User: What surface does this minibinder cover on its target, a type-4 uracil-DNA glycosylase from Acidimicrobiaceae?

Target: MGLPELEALEAEVRACHACRLSAGRHQAVPGEGAAPAPLLVVGEGPGAREDELGRPFVGRSGQLLDALLADETGLDRSGLYIANTVKCRPPGNRTPRPDEVEACRGFLARQIHLVDPVVIVALGQSAAAWFLGPGARVGALRGQVLEWEGRALVVTYHPSAALRGGAAIVAALRSDLARASVALAERRR

Starting binder: DFSFKDMDDESKEEVAFVFRAALKPKSLRAFASGDFSGLNPAQRRVIKKFRANFKESGLLELVLAN

The two are predicted to dock like this:
């Protein structure tokens, strides 16, 4: 059984036209998973497959992420929540612009409140910047457990980077997700 | 869920390589054999689904080859 407030929020996302990204999308992608949930995973925005299917992280990089999460945390989407900083696919999969992120910011903030995670994993530069500001650098921030608004925050690479960067990026992702798993066990929800 | 069958051969090889590198030995063995008995429930659901998807798209043999 899901939270009625989260279901209502997800319907608001599907109907949203607050920024220019709504013009080019097939559909908005609110998020997916359990709520409340101890782990929240945050990415950048929908790609082509996510836009088509209305679900986050269902393309190549998303399936890689699911495998890594199951291996390192023992969780799948029945035990965690996945969302993006923007809910609509940018044209050509470009990085969302700051004004697009700002227009969409309220949705993720409300999702964090309703999901109420003890650990957040931020995937890639856009997600890191959402939590820590535009100066956030994934390479400098990964490899540790940070604190954000009373919750553990783990910054790591976006899984799409692993598809380009190979084994070294996969190893970093695995290590950071293992770190998130330890933090999750310590904070227990 | 996404199917890999529409990808070109070069993209399939990239995905197979990265997935082989990403899986822990236990998950890779289950992925290869189809025997999921050693996996926890979340791993079982995820790896079983991926194996079916990779088998449908021809990627299973690419992962197992290297």
């Amino acid at each position: 059984m899901g939270l009625p407030e989260l279901e209502a929020l997800e319907a608001e996302v599907r109907a949203c036209h607050a920024c220019r990204l709504s013009a080019g999308r097939h559909q908005a992608v609110p998020g997916e998973g359990a709520a409340p949930a101890p782990l929240l995973v945050v990415g950048e925005g929908p790609g082509a497959r996510e836009d088509e299917l209305g679900r986050p992280f269902v393309g190549r990089s998303g399936q890689l992420l699911d495998a890594l999460l199951a291996d390192e945390t023992g969780l799948d989407r029945s035990g965690l929540y996945i969302a993006n900083t923007v809910k609509c696919r940018p044209p050509g999969n470009r990085t969302p612009r700051p004004d697009e992120v700002e227009a969409c910011r309220g949705f993720l903030a409300r999702q964090i409140h309703l999901v109420d995670p003890v650990v957040i994993v931020a995937l890639g530069q856009s997600a890191a910047a959402w939590f820590l500001g535009p100066g956030a650098r994934v390479g400098a921030l990964r490899g540790q457990v940070l604190e954000w608004e009373g919750r553990a925050l783990v910054v790591t690479y976006h899984p799409s980077a692993a598809l380009r960067g190979g084994a070294a990026i996969v190893a970093a992702l695995r290590s950071d997700l293992a770190r998130a798993s330890v933090a999750l066990a310590e904070r227990r929800r | 869920d996404f199917s890999f069958k529409d990808m070109d051969d070069e993209s399939k090889e990239e995905v197979a390589f990265v997935f082989r590198a990403a899986l822990k030995p236990k998950s890779l063995r289950a992925f290869a054999s189809g025997d999921f008995s050693g996996l926890n429930p979340a791993q079982r659901r995820v790896i079983k689904k991926f194996r079916a998807n990779f088998k449908e798209s021809g990627l299973l043999e690419l992962v197992l080859a290297n």

Model: Mainly the target helix running from Arg60 to Glu72, with its flanking loops and a neighboring patch including Leu163 and Arg174. The 66-residue binder meets it chiefly through its N-terminal loop and its first and third helices. All structures and outcomes here are computed predictions, not measurements.

User: What does mutating the binder's phenylalanine 2 to glycine do?

Model: It is predicted to boost binding greatly, making this design the incumbent. Phe2 lies against target Arg49, Gly59, Arg60 and Gln63, whereas Gly2 forms a backbone-to-backbone hydrogen bond with Arg60. Binder Asp1 trades its salt bridge with target Arg55 for a hydrogen bond to Arg60's backbone. Glycine's flexibility may let the loop settle closer.

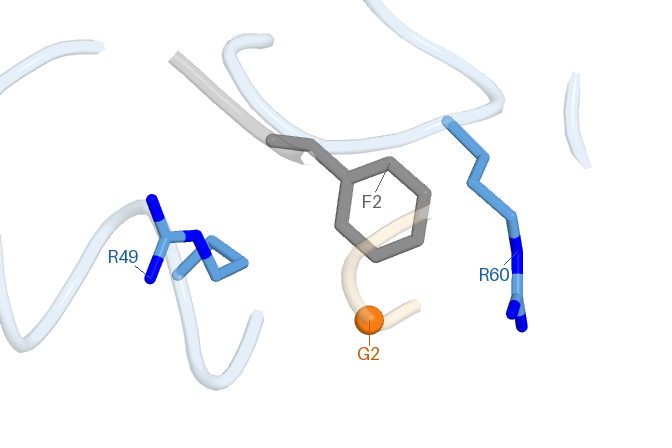
Phenylalanine 2 to glycine, with the old side chain gray, the new residue orange, and target Arg49 and Arg60 blue. Each close-up shows one of several predicted models, with close polar atoms joined by dashes; the discussion ignores those that don't recur across predictions.

User: And phenylalanine 4 to alanine, in the same loop?

Model: This design is expected to be a weaker binder than the incumbent. Phe4 rests on target Arg60 and Gln63, while alanine, probably too short, holds no lasting contact. Binder Asp1 also loses its hydrogen bonds to target Ser61.

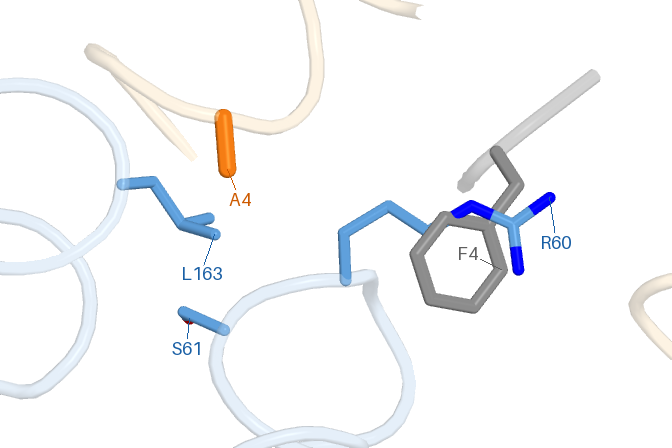
Phenylalanine 4 to alanine, with target Arg60, Ser61 and Leu163.

User: What about phenylalanine 31 to methionine, in the second helix?

Model: It is predicted to stabilize the complex and is carried forward. Neither side chain steadily touches the target, so the effect may come through the binder's internal packing. Elsewhere, binder Ala22 gains a backbone hydrogen bond to target Arg174 but leaves Leu68; such shifts offer no clear explanation.

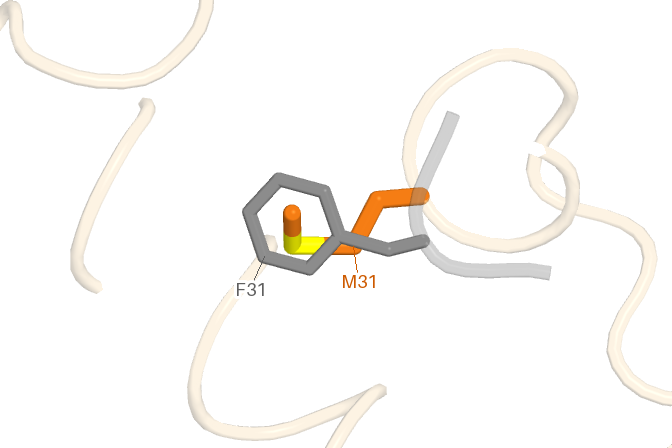
Phenylalanine 31 to methionine, with no target residue near enough to draw.

User: Suppose the third helix takes arginine 45 to glutamate and phenylalanine 50 to tyrosine.

Model: Together they are predicted to diminish binding. Glu45 gives up arginine's salt bridge to target Asp76. Tyr50 stays on target Gln63 and exchanges Ala67 for Asp66, which it hydrogen-bonds. Placing an acid near an acid is a plausible cost, but neither mutation is tested alone.

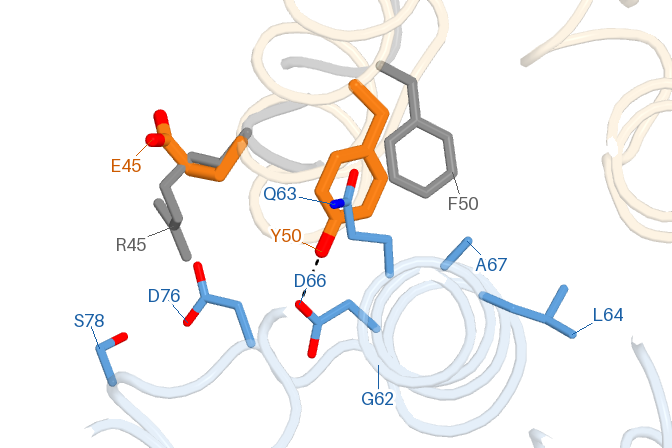
Arginine 45 to glutamate and phenylalanine 50 to tyrosine, with target Gln63, Asp66, Ala67 and Asp76.

User: How about valine 18 to tyrosine with valine 46 to histidine?

Model: A much weaker binder is expected. In the first helix, Tyr18 reaches beyond target Leu163 to Arg164 and Gly166. In the third, His46 keeps target Asp66 but loses Ala67. Either site may be too tight for a larger, more polar ring.

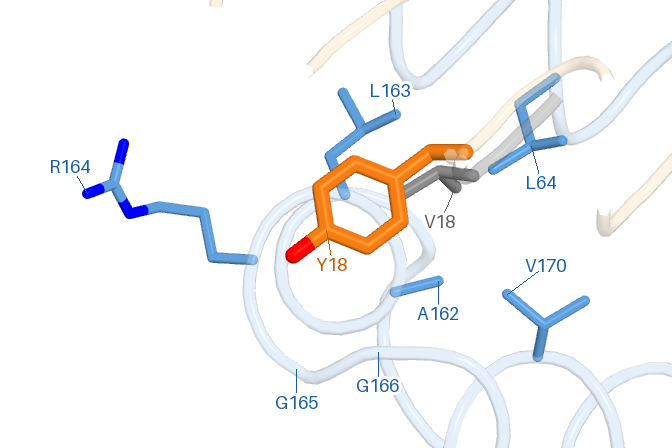
Valine 18 to tyrosine, with target residues including Leu64, Leu163, Arg164 and Gly166.

User: What happens with asparagine 40 to tryptophan?

Model: The mutation is predicted to destabilize the complex severely. Asn40, in a binder loop, only grazes target Ala70 and Gly74, and tryptophan finds no steady partner. The contacts hardly explain so large an effect; perhaps asparagine caps the start of the third helix.

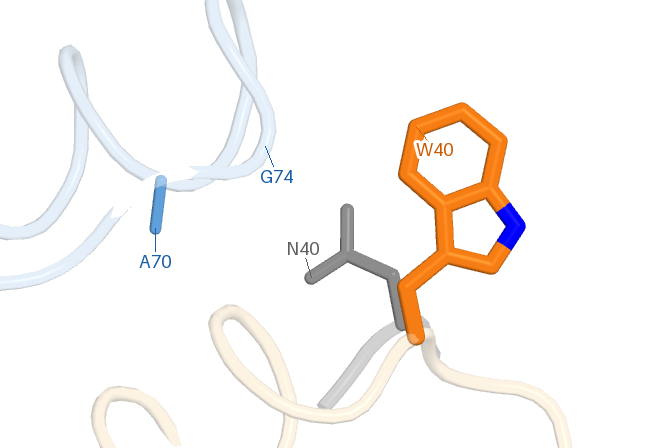
Asparagine 40 to tryptophan, with target Ala70 and Gly74.

User: And serine 3 to aspartate plus lysine 48 to arginine?

Model: Predicted binding is essentially unchanged, so the incumbent stays. Asp3 keeps serine's backbone hydrogen bond to target Arg60 and adds a salt bridge with Arg49, though exposed ion pairs often contribute little. Binder position 48 has no lasting target contact either way.

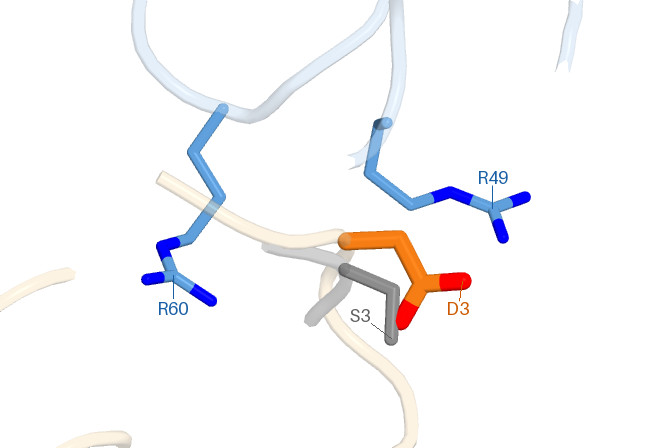
Serine 3 to aspartate, with target Arg49 and Arg60.

User: What if serine 3 to aspartate comes with alanine 42 to lysine?

Model: That pairing is predicted to diminish binding sharply. Asp3 makes the same contacts as before. Lys42 stays against target Leu75 and Asp76 but shifts from Ala70 to Gly74, and binder Val46 loses target Ala67. Since the previous design tolerates Asp3, the likelier cause is lysine's bulk displacing the third helix.

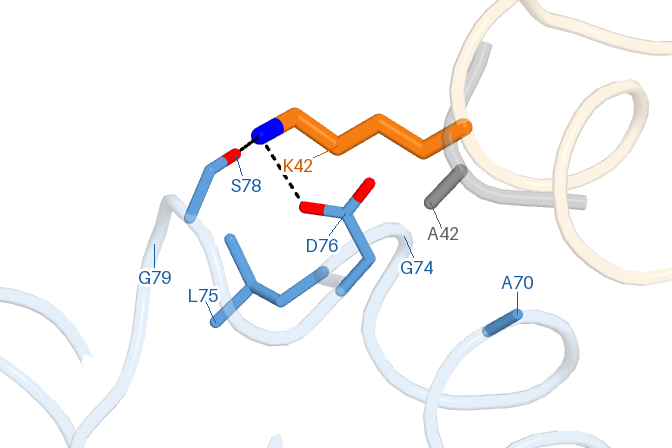
Alanine 42 to lysine, with target residues including Ala70, Gly74, Leu75 and Asp76.

User: How does glycine 2 to aspartate fare with asparagine 53 to phenylalanine?

Model: The design is expected to be a far weaker binder. Asp2 still bonds to target Arg60 through its backbone, but binder Asp1 loses its hold on target Gly59 and Arg60. Phe53 merely brushes target Gln63, which asparagine hydrogen-bonds. A less flexible loop, the missing bond, or both could be responsible.

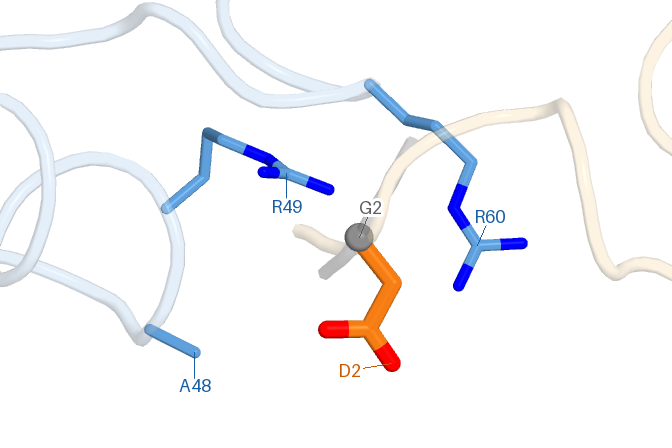
Glycine 2 to aspartate, with target Ala48, Arg49 and Arg60.

User: What about lysine 24 to serine, in the loop after the first helix?

Model: The complex is predicted to be about as stable as the incumbent's. Serine forfeits the salt bridge to target Glu72, but forms a backbone hydrogen bond with Asp71 and removes a positive charge near Arg174. These changes may cancel.

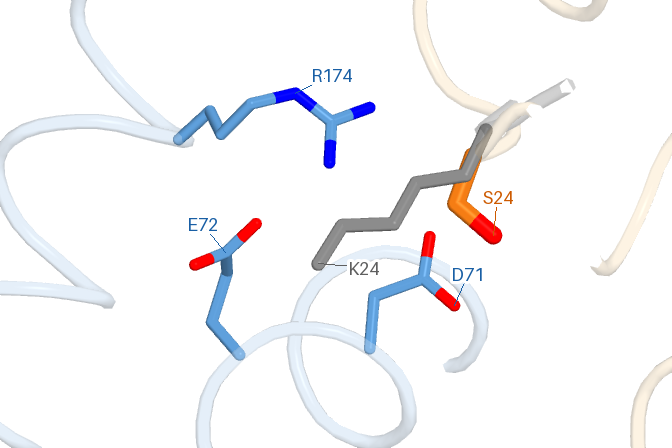
Lysine 24 to serine, with target Asp71, Glu72 and Arg174.

User: And aspartate 1 to tryptophan?

Model: It is predicted to destabilize the complex. Asp1 hydrogen-bonds to the backbone of target Arg60 and Ser61 and to Ser61's side chain, while tryptophan just leans on Gln63. Binder Gly2 and Ser3 also lose their bonds to target Arg60, suggesting that the small acid helps seat the loop.

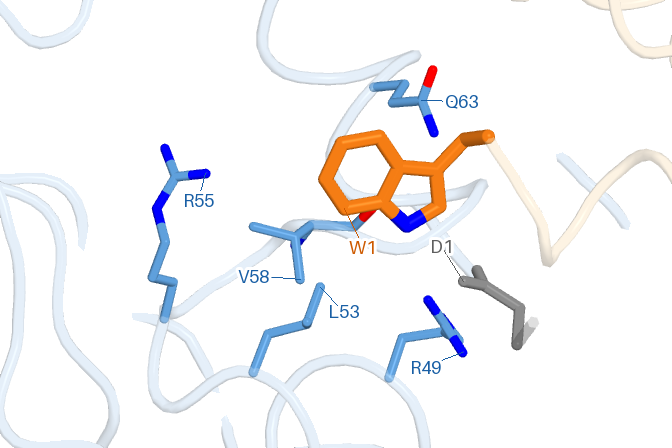
Aspartate 1 to tryptophan, with target residues including Arg49, Arg55 and Gln63.

User: What does phenylalanine 4 to tryptophan do?

Model: Binding is expected to stay about level. The larger ring covers the same target residues, Arg60 and Gln63. Binder Asp1 gains a salt bridge to that arginine as Gly2 and Ser3 lose their backbone bonds to it. Given the alanine result, this site seems to want a large side chain, and either ring serves.

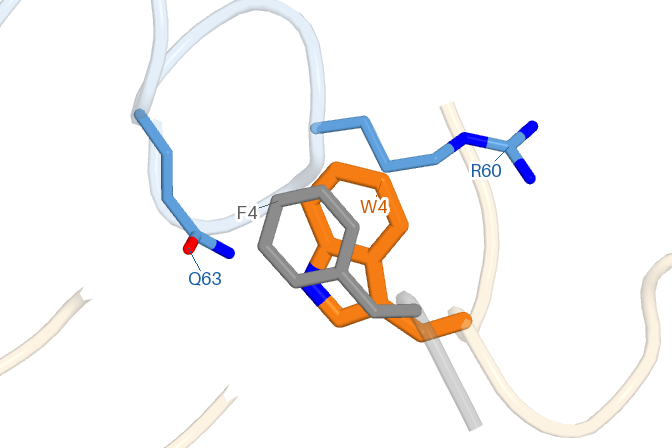
Phenylalanine 4 to tryptophan, with target Arg60 and Gln63.

User: How about phenylalanine 19 to leucine, in the first helix?

Model: This is predicted to diminish binding greatly. Phe19 sits against target Gln63 and Leu64, whereas leucine scarcely reaches Leu64. Hydrophobicity alone seems insufficient without the ring's length and broad face.

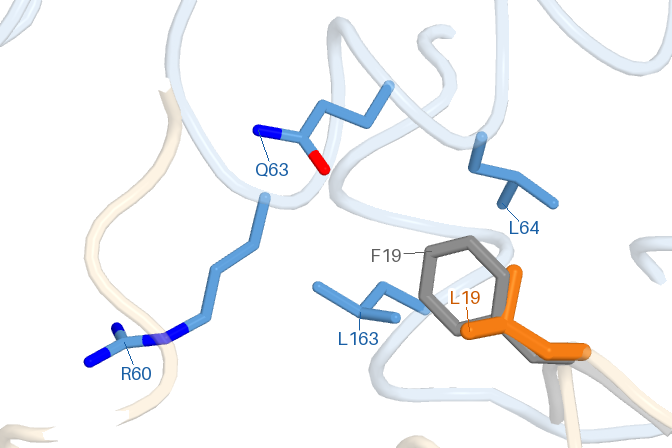
Phenylalanine 19 to leucine, with target Arg60, Gln63, Leu64 and Leu163.

User: And glutamate 13 to arginine together with phenylalanine 50 to leucine?

Model: This design is expected to be a stronger binder and becomes the incumbent. Position 13, in the first helix, has no steady target contact before or after. Leu50 only skims target Gln63 and Ala67, where phenylalanine packs, while binder Val46 gains target Ala70. The third helix may sit better, or the charge reversal may help, but neither mutation can take the credit alone.

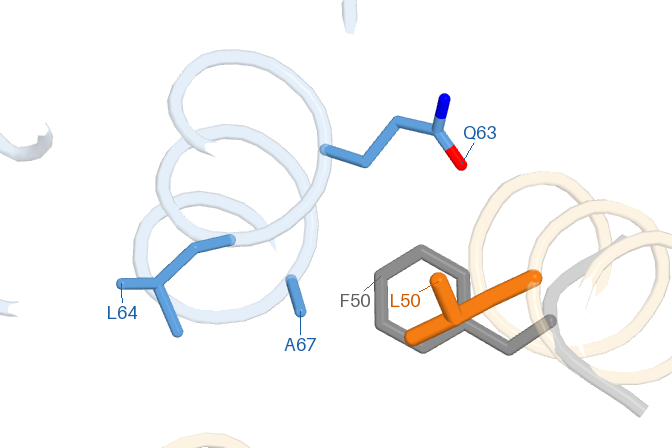
Phenylalanine 50 to leucine, with target Gln63, Leu64 and Ala67.

User: What happens with lysine 24 to alanine?

Model: No appreciable change in binding is predicted, and the incumbent stays. Alanine loses the salt bridge to target Glu72 but still touches Asp71, hydrogen-bonding through its own backbone. As with serine, that salt bridge looks dispensable.

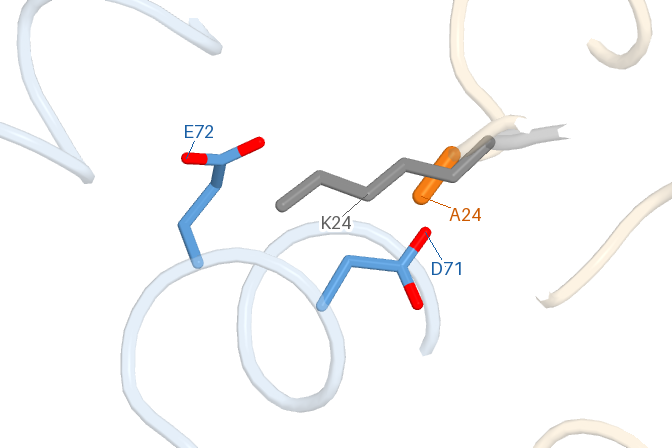
Lysine 24 to alanine, with target Asp71 and Glu72.

User: Which design ranks best overall?

Model: The one combining phenylalanine 2 to glycine, glutamate 13 to arginine, phenylalanine 31 to methionine and phenylalanine 50 to leucine. It is expected to be a far stronger binder than the start, and its interface is modelled with confidence.

Its sequence: DGSFKDMDDESKREVAFVFRAALKPKSLRAMASGDFSGLNPAQRRVIKKLRANFKESGLLELVLAN

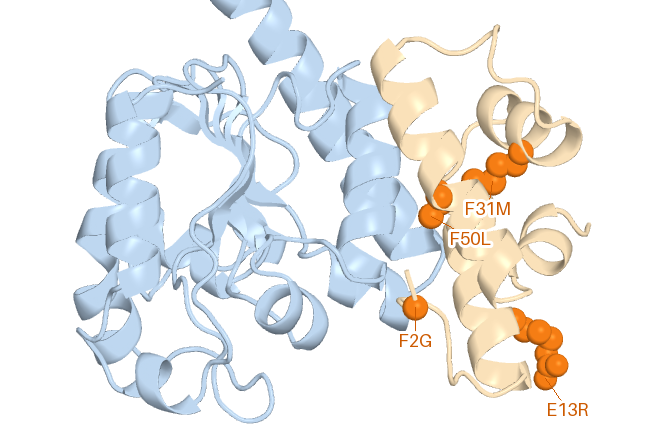
The whole final complex, with the target pale blue, the binder pale orange and side chains differing from the start as orange spheres.

User: So what does this target want from a binder?

Model: The predictions favor a flexible N-terminal loop along target Arg60, with binder Asp1, Gly2 and an aromatic ring at position 4. In the first helix, they favor Phe19 against target Gln63 and Leu64. Paired mutations suggest, less certainly, keeping binder Val18, Ala42 and Val46 compact, Arg45 opposite target Asp76, and binder Asn53 hydrogen-bonded to target Gln63.

Within the binder, Met31, Asn40 and the pairing of Arg13 with Leu50 are favored despite little direct contact, while position 24 accepts lysine, serine or alanine. The predictions argue against shrinking positions 4 or 19, placing bulky rings at 1, 2 or 40, and probably against crowding the small residues where the helices meet the target.